The target is a DUF3297 family protein from an unclassified Variovorax; the sequence shown may be one domain of it. Its binding site spans strands, loops and a short stretch of helix, and mixes charged with nonpolar side chains.

Target sequence: MNDSTTRPDLPDHLSIDPRSAHHVAAVFEHDIGIRFNGKDRADVEEYCVSEGWIKVPAGKTLDRKGKPLMLKLKGKVEAFYR

Starting antibody Fv: VH: QVQLVQSGAEVKKPGSSVKVSCKASGGFSYSEAISWVRQAPGQGLEWMGGIIAIIDTTNYAQKFQGRVTITADESTSTAYMELSSLRSEDTAVYYCARAEPRMRPKSGAYDDGLEIWGQGTTVTVSS VL: QSALTQPASVSASPGQSITISCTGTSSDIGNRNYVSWYQQHPGKAPKLLIFDVKRRPSGVSHRFSGSKSGNTASLTISGLQAEDEADYYCSSANSGDTVVFGTGTKVTVL

Here is the predicted structure of the unmutated complex.
């Protein structure tokens, strides 16, 4: 009996938004961690390791369409499975 | 790995207050709250409230509104829970807890999946 | 005080499977996918078994599984072992603002 599933490599660019071209549903079946400038962040909605940025909501502030206002933060990004 | 370390046991008189601390060794999360959960002897778990320290957002269970104050000191990565007007039914173990930070699709909930728990602080209220 | 409803106790023999129910409202469970399950041995802090209805954190046995139908979430423990004897609690995160726990279920391994 084989109960293992091969876990795909985390992509360089990933978004939690299923409508994004950078959404890879298979990776979200596993625990994903993000460190930004050496500190864990749980609020990351999109990242790019090679370009060195993350996108996070700006608290509870909403844009004109009623969606969370997003900030793009530049820095060192590490994505990993827990 | 984040650890949550709580202050020691307290014995209190009815009518007084208690303030329990919870130090997050890996620092605070931007989106995952530090929650406070208590458990009276022989009873179930009861969520009291939580704080997302970095954005200074607090939420309280309705039962505790007006008696509980949850704060945080970002410089020391320490959250605090203060319960006032103590009575004997407040005798309990008080836990702080937090979700493990994860990149995951969400629908706005921040306090689900409390994976990291402090060791608990016993507060005894007796005359 | 609107705790989620769980059976007070469930028992079975080693090797059997059990299922623990957790019932709330549509705003607690039916319309939400933020149900968690915790195991608690006496004198210990709770341990997370399941979050987001059916997901297991790293290190949690595949013998634990979660599901939801309507306003009822379920935890299934397969291949019951002596160390599974504990109290079990469900919880639901409501609109991101509050959390409610279930009433708790004592599991006894016969």
């Amino acid at each position: 009996m084989n109960d293992s599933t091969t876990r795909p490599d985390l992509p360089d660019h990933l978004s939690i938004d299923p409508r994004s071209a950078h959404h890879v549903a298979a990776v979200f079946e596993h625990d994903i961690g993000i460190r930004f400038n050496g500190k864990d962040r749980a609020d990351v909605e999109e990242y790019c390791v090679s370009e060195g940025w993350i996108k996070v909501p700006a608290g509870k502030t909403l844009d004109r369409k009623g969606k969370p206002l997003m900030l793009k933060l530049k820095g060192k990004v590490e994505a990993f499975y827990r | 790995q984040v650890q949550l370390v709580q202050s020691g046991a307290e014995v209190k008189k009815p009518g007084s207050s208690v303030k329990v601390s919870c130090k997050a060794s890996g620092g605070f999360s931007y989106s995952e709250a530090i929650s406070w959960v208590r458990q009276a002897p022989g009873q179930g778990l009861e969520w009291m409230g939580g704080i997302i320290a970095i954005i200074d957002t607090t939420n309280y269970a309705q039962k505790f509104q007006g008696r509980v104050t949850i704060t945080a000191d970002e410089s020391t990565s320490t959250a605090y829970m203060e319960l006032s007007s103590l009575r004997s039914e407040d005798t309990a173990v008080y836990y702080c807890a937090r979700a493990e930070p994860r990149m995951r699709p969400k629908s706005g909930a921040y306090d689900d999946g409390l994976e990291i728990w402090g060791q608990g602080t016993t507060v005894t209220v007796s005359s | 005080q609107s705790a989620l409803t769980q059976p007070a106790s469930v028992s079975a023999s080693p090797g059997q499977s059990i299922t623990i129910s957790c019932t709330g409202t549509s705003s607690d469970i039916g319309n939400r996918n933020y149900v968690s399950w915790y195991q608690q041995h006496p004198g210990k802090a709770p341990k997370l078994l399941i979050f987001d209805v059916k997901r297991r954190p790293s290190g949690v046995s595949h013998r634990f599984s979660g599901s939801k139908s309507g306003n009822t979430a379920s935890l299934t423990i397969s291949g019951l072992q002596a160390e599974d004897e504990a109290d079990y609690y469900c919880s639901s995160a409501n609109s991101g603002d509050t959390v409610v726990f279930g009433t708790g279920t004592k599991v006894t391994v016969l």

All structures and binding outcomes here are computed rather than measured. Binder residues carry H: for the heavy chain or L: for the light, target residues have no prefix, and numbering is sequential along each chain. The starting design is the current lead until another displaces it.

Q: True or false: H:Tyr30 to Thr with H:Arg104 to Phe would outperform the current lead.

A: False, it is predicted to underperform. In the lead, H:Tyr30 of CDR-H1 rests against target Arg41, while H:Arg104 of CDR-H3 grazes Ile16 and Phe28. Threonine may be too short to replace the ring, but the design has no reliable pose, and either substitution could be responsible.

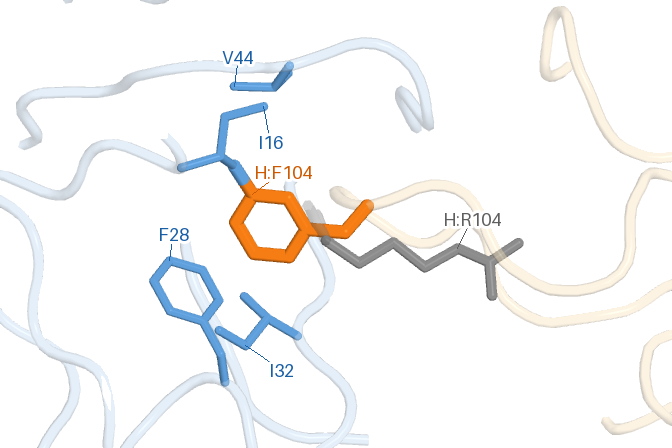
H:Arg104 to Phe, with the old side chain gray, the new one orange, and target Ile16, Phe28, Ile32 and Val44 blue. Dashes in these pictures mark polar contacts in a single prediction; the text counts only contacts that most of the models share.

Q: Would H:Arg102 to Gln make binding worse or better?

A: Worse, by prediction. This CDR-H3 arginine forms a salt bridge with target Asp31. Glutamine is polar but neutral, so the lost charge is a likely cause, though its own contacts are uncertain.

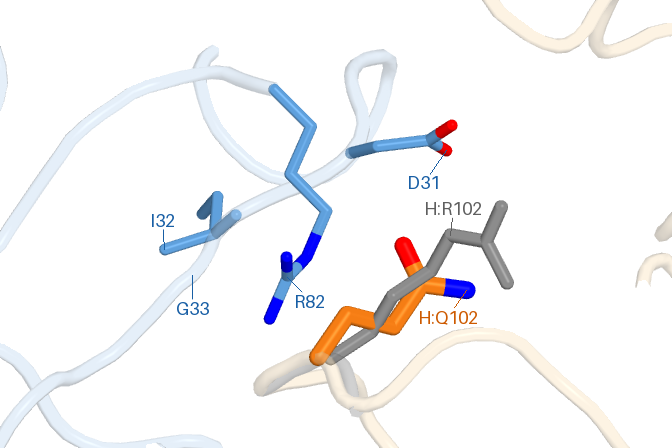
H:Arg102 to Gln beside target Asp31, Ile32 and Arg82.

Q: If H:Met103 to Leu were the only difference, would binding remain the same?

A: No, it is expected to decrease. H:Met103 of CDR-H3 nestles among target Leu14, Ile16, Ile32, Ile34, Val44 and Tyr47, and its backbone hydrogen-bonds to that of Ile32. The leucine design cannot be placed confidently. Both side chains are nonpolar, which suggests that methionine's flexible, unbranched shape matters.

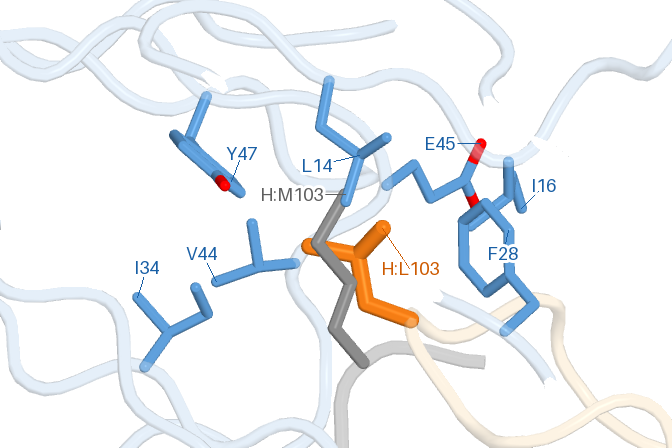
H:Met103 to Leu among target Leu14, Ile16, Ile34, Val44 and Tyr47.

Q: Where does H:Arg104 to Asn with L:Ser58 to Ala stand relative to the current lead?

A: Behind it in predicted binding. H:Arg104 only brushes target Ile16 and Phe28, as L:Ser58 of CDR-L2 does Arg82. No dependable pose emerges, and such faint contacts do not explain the decline.

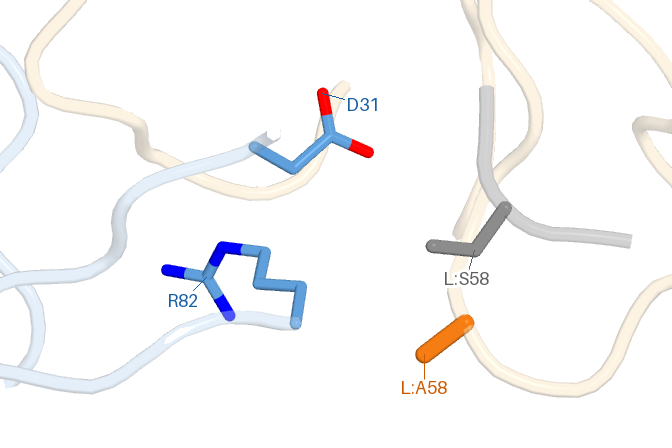
L:Ser58 to Ala near target Asp31 and Arg82.

Q: What's the verdict on H:Ser107 to Gly with L:Arg55 to Leu?

A: Favourable: predicted binding improves, and both are kept. L:Arg55 of CDR-L2 gives up a salt bridge with target Asp31 and hydrogen bonds to the backbone of Phe28 and His30; leucine instead lies against His30. Neither serine nor glycine at H:107 holds a steady contact. Glycine may let CDR-H3 bend more freely, but the two effects cannot be separated.

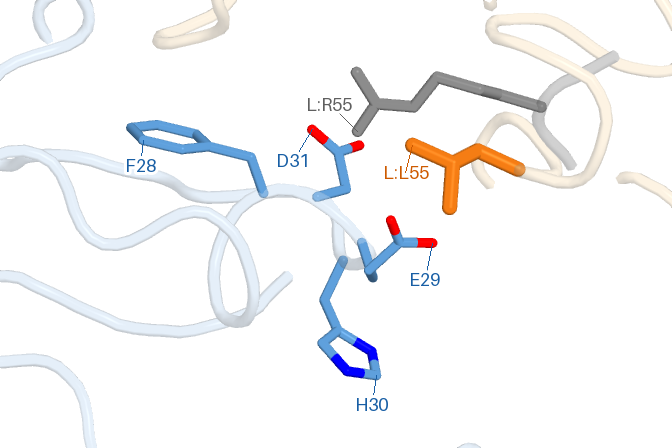
L:Arg55 to Leu beside target Phe28, Glu29, His30 and Asp31.

Q: Assume H:Ile55 to Tyr and H:Met103 to Ser are introduced. Is binding predicted to drop?

A: Yes, steeply. H:Ile55 of CDR-H2 only skims target Pro68, whereas H:Met103 occupies the nonpolar cluster. Small, polar serine probably leaves that space unfilled, although the pose is unresolved and the tyrosine may contribute.

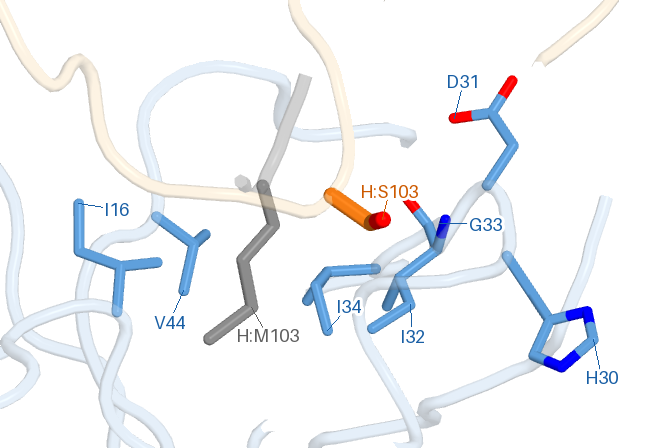
H:Met103 to Ser, laid onto the earlier design's pose, with target Ile16, Ile32, Ile34 and Val44.

Q: True or false: L:Phe51 to Met with L:Leu55 to Gly would outperform the current lead.

A: False, it is predicted to fall far short. Framework residue L:Phe51 lightly touches target Asp31, and L:Leu55 leans on His30. Glycine has no side chain to supply that packing, a plausible cost, but no trustworthy pose shows what either replacement does.

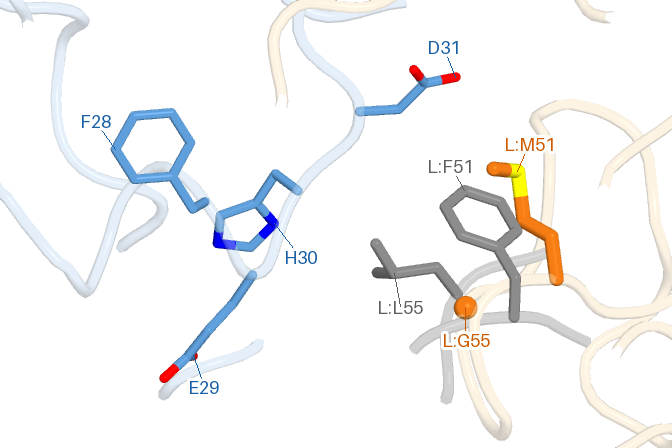
L:Leu55 to Gly and L:Phe51 to Met near target Glu29, His30 and Asp31.

Q: Would L:Tyr34 to Asp make binding worse or better?

A: Better, as modelled, so it joins the current lead. Neither residue at this CDR-L1 position steadily touches the target in these designs. Elsewhere, H:Tyr30 gains packing against target Asp43, but the local contacts offer no explanation.

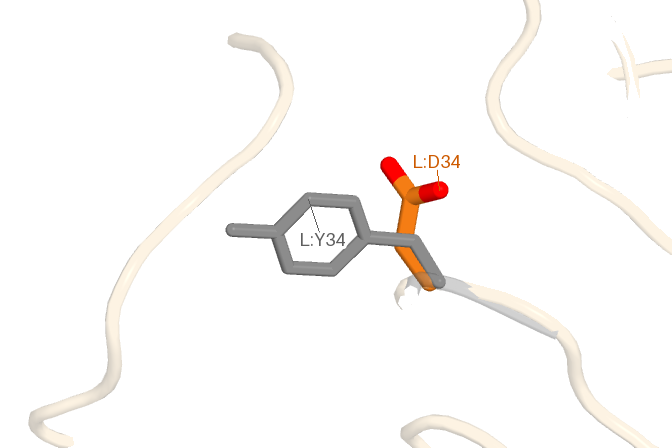
L:Tyr34 to Asp, with the old binder laid onto the new pose and no target residue close enough to draw.

Q: If H:Pro101 to Asn were the only difference, would binding remain the same?

A: No, it is predicted to decrease sharply. H:Pro101 of CDR-H3 sits against target Asp40 and Ala42, and its backbone hydrogen-bonds to Arg82. Asparagine keeps the latter two contacts but loses Asp40. Ala42 also loses its backbone hydrogen bond with H:Tyr30 and its packing with H:Glu32, so proline's rigid ring may help position the neighbouring loop.

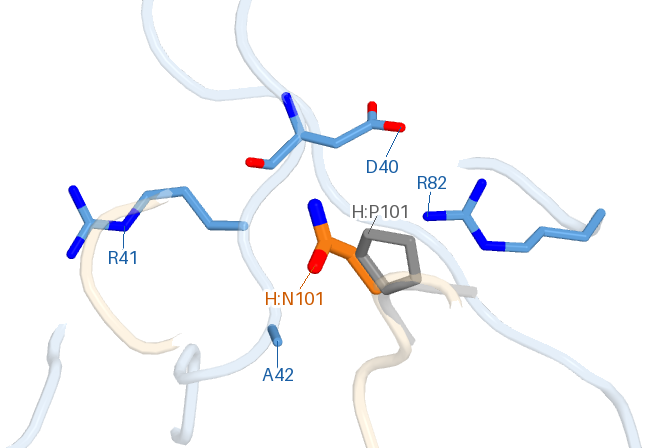
H:Pro101 to Asn beside target Asp40, Arg41, Ala42 and Arg82.

Q: Where does H:Glu100 to Arg stand relative to the current lead?

A: Far behind in computed binding. The CDR-H3 glutamate just reaches target Arg82, while arginine finds no steady partner. The pose shifts, and H:Tyr30 loses its backbone bond with Ala42. In this setting, repulsion from Arg82 may contribute.

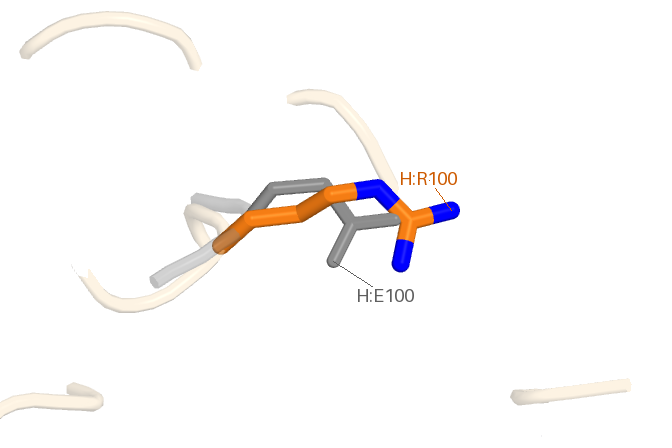
H:Glu100 to Arg, with the old binder laid onto the new pose and no target residue within drawing range.

Q: What's the verdict on L:Arg32 to Tyr with L:Asp97 to Gly?

A: Unfavourable, with much weaker predicted binding. Neither original residue, in CDR-L1 and CDR-L3 respectively, has a lasting target contact, and the new design's placement is uncertain. The contacts leave this result unexplained.

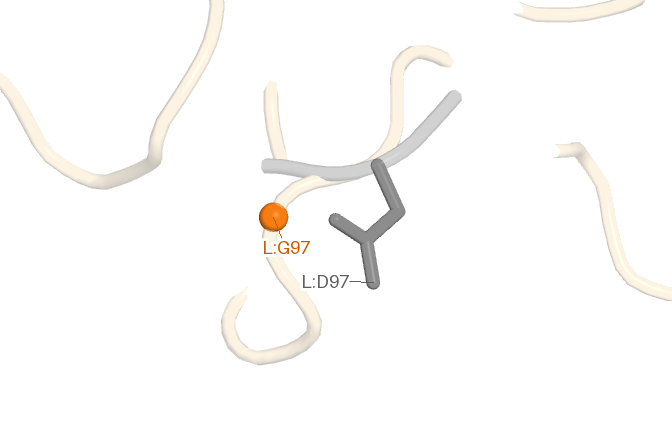
L:Asp97 to Gly, with no target residue near enough to show.

Q: Assume H:Tyr30 to Trp, H:Glu32 to Asp, H:Arg102 to Lys and H:Pro105 to Ser are introduced. Is binding predicted to drop?

A: Yes, by a wide margin. All four originals touch the target: H:Tyr30 at Arg41, Ala42 and Asp43, H:Glu32 at Ala42, H:Arg102 at Asp31, and H:Pro105 at Ile16 and Phe28. Three substitutions preserve charge or aromaticity yet alter shape, and serine removes a rigid ring. Any could spoil the fit, and no convincing pose tells them apart.

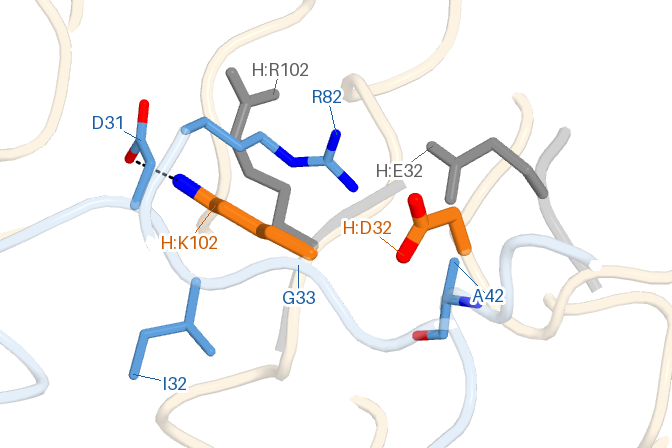
H:Arg102 to Lys and H:Glu32 to Asp near target Asp31, Ala42 and Arg82.

Q: True or false: combining H:Ile54 to Phe, H:Glu100 to Arg, L:Arg32 to Tyr and L:Ala93 to Val would outperform the current lead.

A: True, it is predicted to bind better, and all four carry forward. Three positions without steady contacts now engage the target. H:Phe54 of CDR-H2 meets Asp43, L:Tyr32 lies against Arg64, and the backbone of L:Val93 in CDR-L3 hydrogen-bonds to Arg64. In this design L:Asp34 also forms a salt bridge with Arg64, while H:Tyr30 no longer touches Asp43.

H:Arg100 presses against Arg82 despite their like charges. It fares poorly alone, as does L:Tyr32 paired with L:Gly97, so the gain seems to depend on the combination.

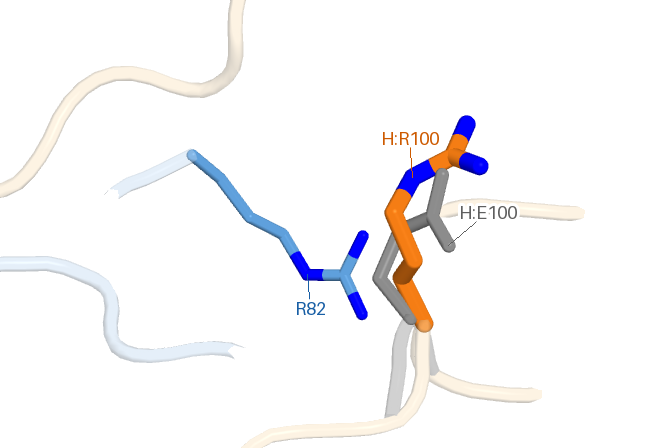
H:Glu100 to Arg beside target Arg82.

Q: Would H:Ile55 to Thr, H:Asp56 to Asn, H:Arg100 to Trp and H:Arg102 to Tyr together make binding worse or better?

A: Much worse, by prediction. In the lead, H:Ile55 contacts target Pro57 and Gly59, H:Arg100 meets Arg82, H:Arg102 pairs with Asp31, and H:Asp56 has no steady partner. Tyrosine cannot keep the salt bridge, echoing the glutamine result, but with four changes and no settled pose that is only one candidate cause.

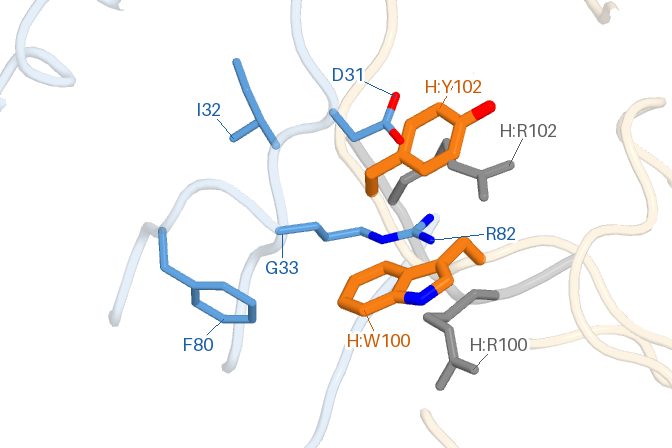
H:Arg102 to Tyr and H:Arg100 to Trp near target Asp31, Phe80 and Arg82.

Q: If H:Glu32 to Asp, H:Ile55 to Phe, H:Asp56 to Gly and H:Lys106 to Asp were the only differences, would binding remain the same?

A: No, it is expected to decrease greatly. H:Lys106 of CDR-H3 lies along target Ile16, Asp17 and Pro18; aspartate loses these contacts, perhaps repelled by Asp17. H:Phe55 keeps Gly59 but trades Pro57 for Ala58, and H:Asp32 and H:Gly56 make no steady contact. H:Arg102 loses its bridge to Asp31, and H:Arg100 leaves Arg82 to take it over. That exchange, plus new packing of L:Leu55 against Asp31, apparently fails to compensate.

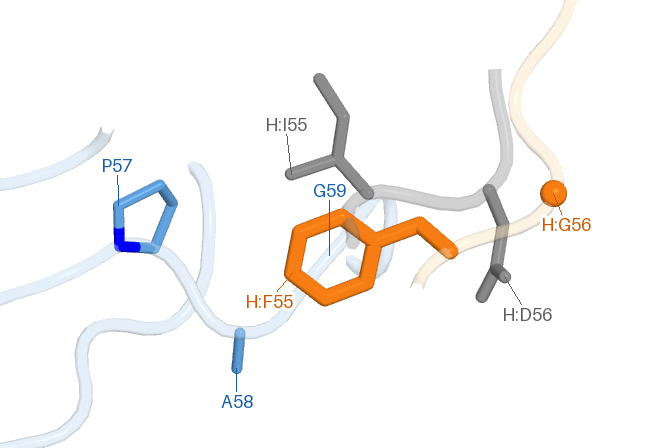
H:Ile55 to Phe and H:Asp56 to Gly, with the old binder laid onto the new pose, near target Pro57, Ala58 and Gly59.

Q: Where does a design with H:Glu32 to Gln, H:Arg104 to Lys, H:Tyr110 to Asp and L:Asp34 to Asn stand relative to the current lead?

A: Far behind in modelled binding. Neutral L:Asn34 loses the salt bridge with target Arg64. H:Asp110 of CDR-H3 loses tyrosine's faint contacts with Ala42, Glu45 and Pro57, and Glu45 may repel it. These look likelier causes than H:Gln32, which settles against Ala42, or H:Lys104, which still grazes Ile16 and Phe28, though none is tested alone.

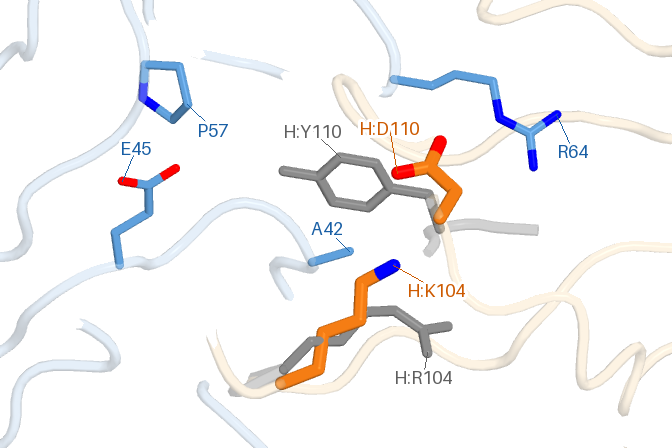
H:Arg104 to Lys and H:Tyr110 to Asp with target Ala42, Glu45, Pro57 and Arg64.

The best design overall carries H:Ile54 to Phe, H:Glu100 to Arg, H:Ser107 to Gly, L:Arg32 to Tyr, L:Tyr34 to Asp, L:Arg55 to Leu and L:Ala93 to Val. It is predicted to bind far better than the start, with a confidently modelled interface.

Final sequence: VH: QVQLVQSGAEVKKPGSSVKVSCKASGGFSYSEAISWVRQAPGQGLEWMGGIIAFIDTTNYAQKFQGRVTITADESTSTAYMELSSLRSEDTAVYYCARARPRMRPKGGAYDDGLEIWGQGTTVTVSS VL: QSALTQPASVSASPGQSITISCTGTSSDIGNYNDVSWYQQHPGKAPKLLIFDVKLRPSGVSHRFSGSKSGNTASLTISGLQAEDEADYYCSSVNSGDTVVFGTGTKVTVL

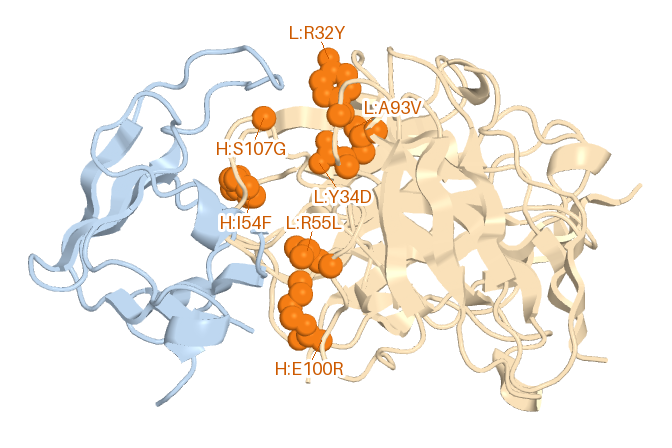
The final complex, with the target pale blue, the binder pale orange, and side chains that differ from the start as orange spheres.

The predictions favour an interface centred on CDR-H3: rigid H:Pro101 against target Asp40 and Ala42, positive H:Arg102 paired with Asp31, and flexible, nonpolar H:Met103 in the cluster around Ile32 and Val44. Replacing any one alone lowers predicted binding. They also favour acidic L:Asp34, which in the best design joins aromatic L:Tyr32 and the backbones of H:Gly107, L:Val93 and L:Asn94 around target Arg64.

With less certainty, because the evidence comes from combined substitutions, they favour aromatic H:Tyr30 and H:Phe54 near Arg41 and Asp43, nonpolar H:Ile55 near Pro57, L:Leu55 near Glu29, and positive H:Lys106 beside Asp17. They argue against branching or shrinking H:Met103, neutralising the partners of Asp31 or Arg64, placing acids at H:106 or H:110, and adopting H:Arg100 without its accompanying substitutions.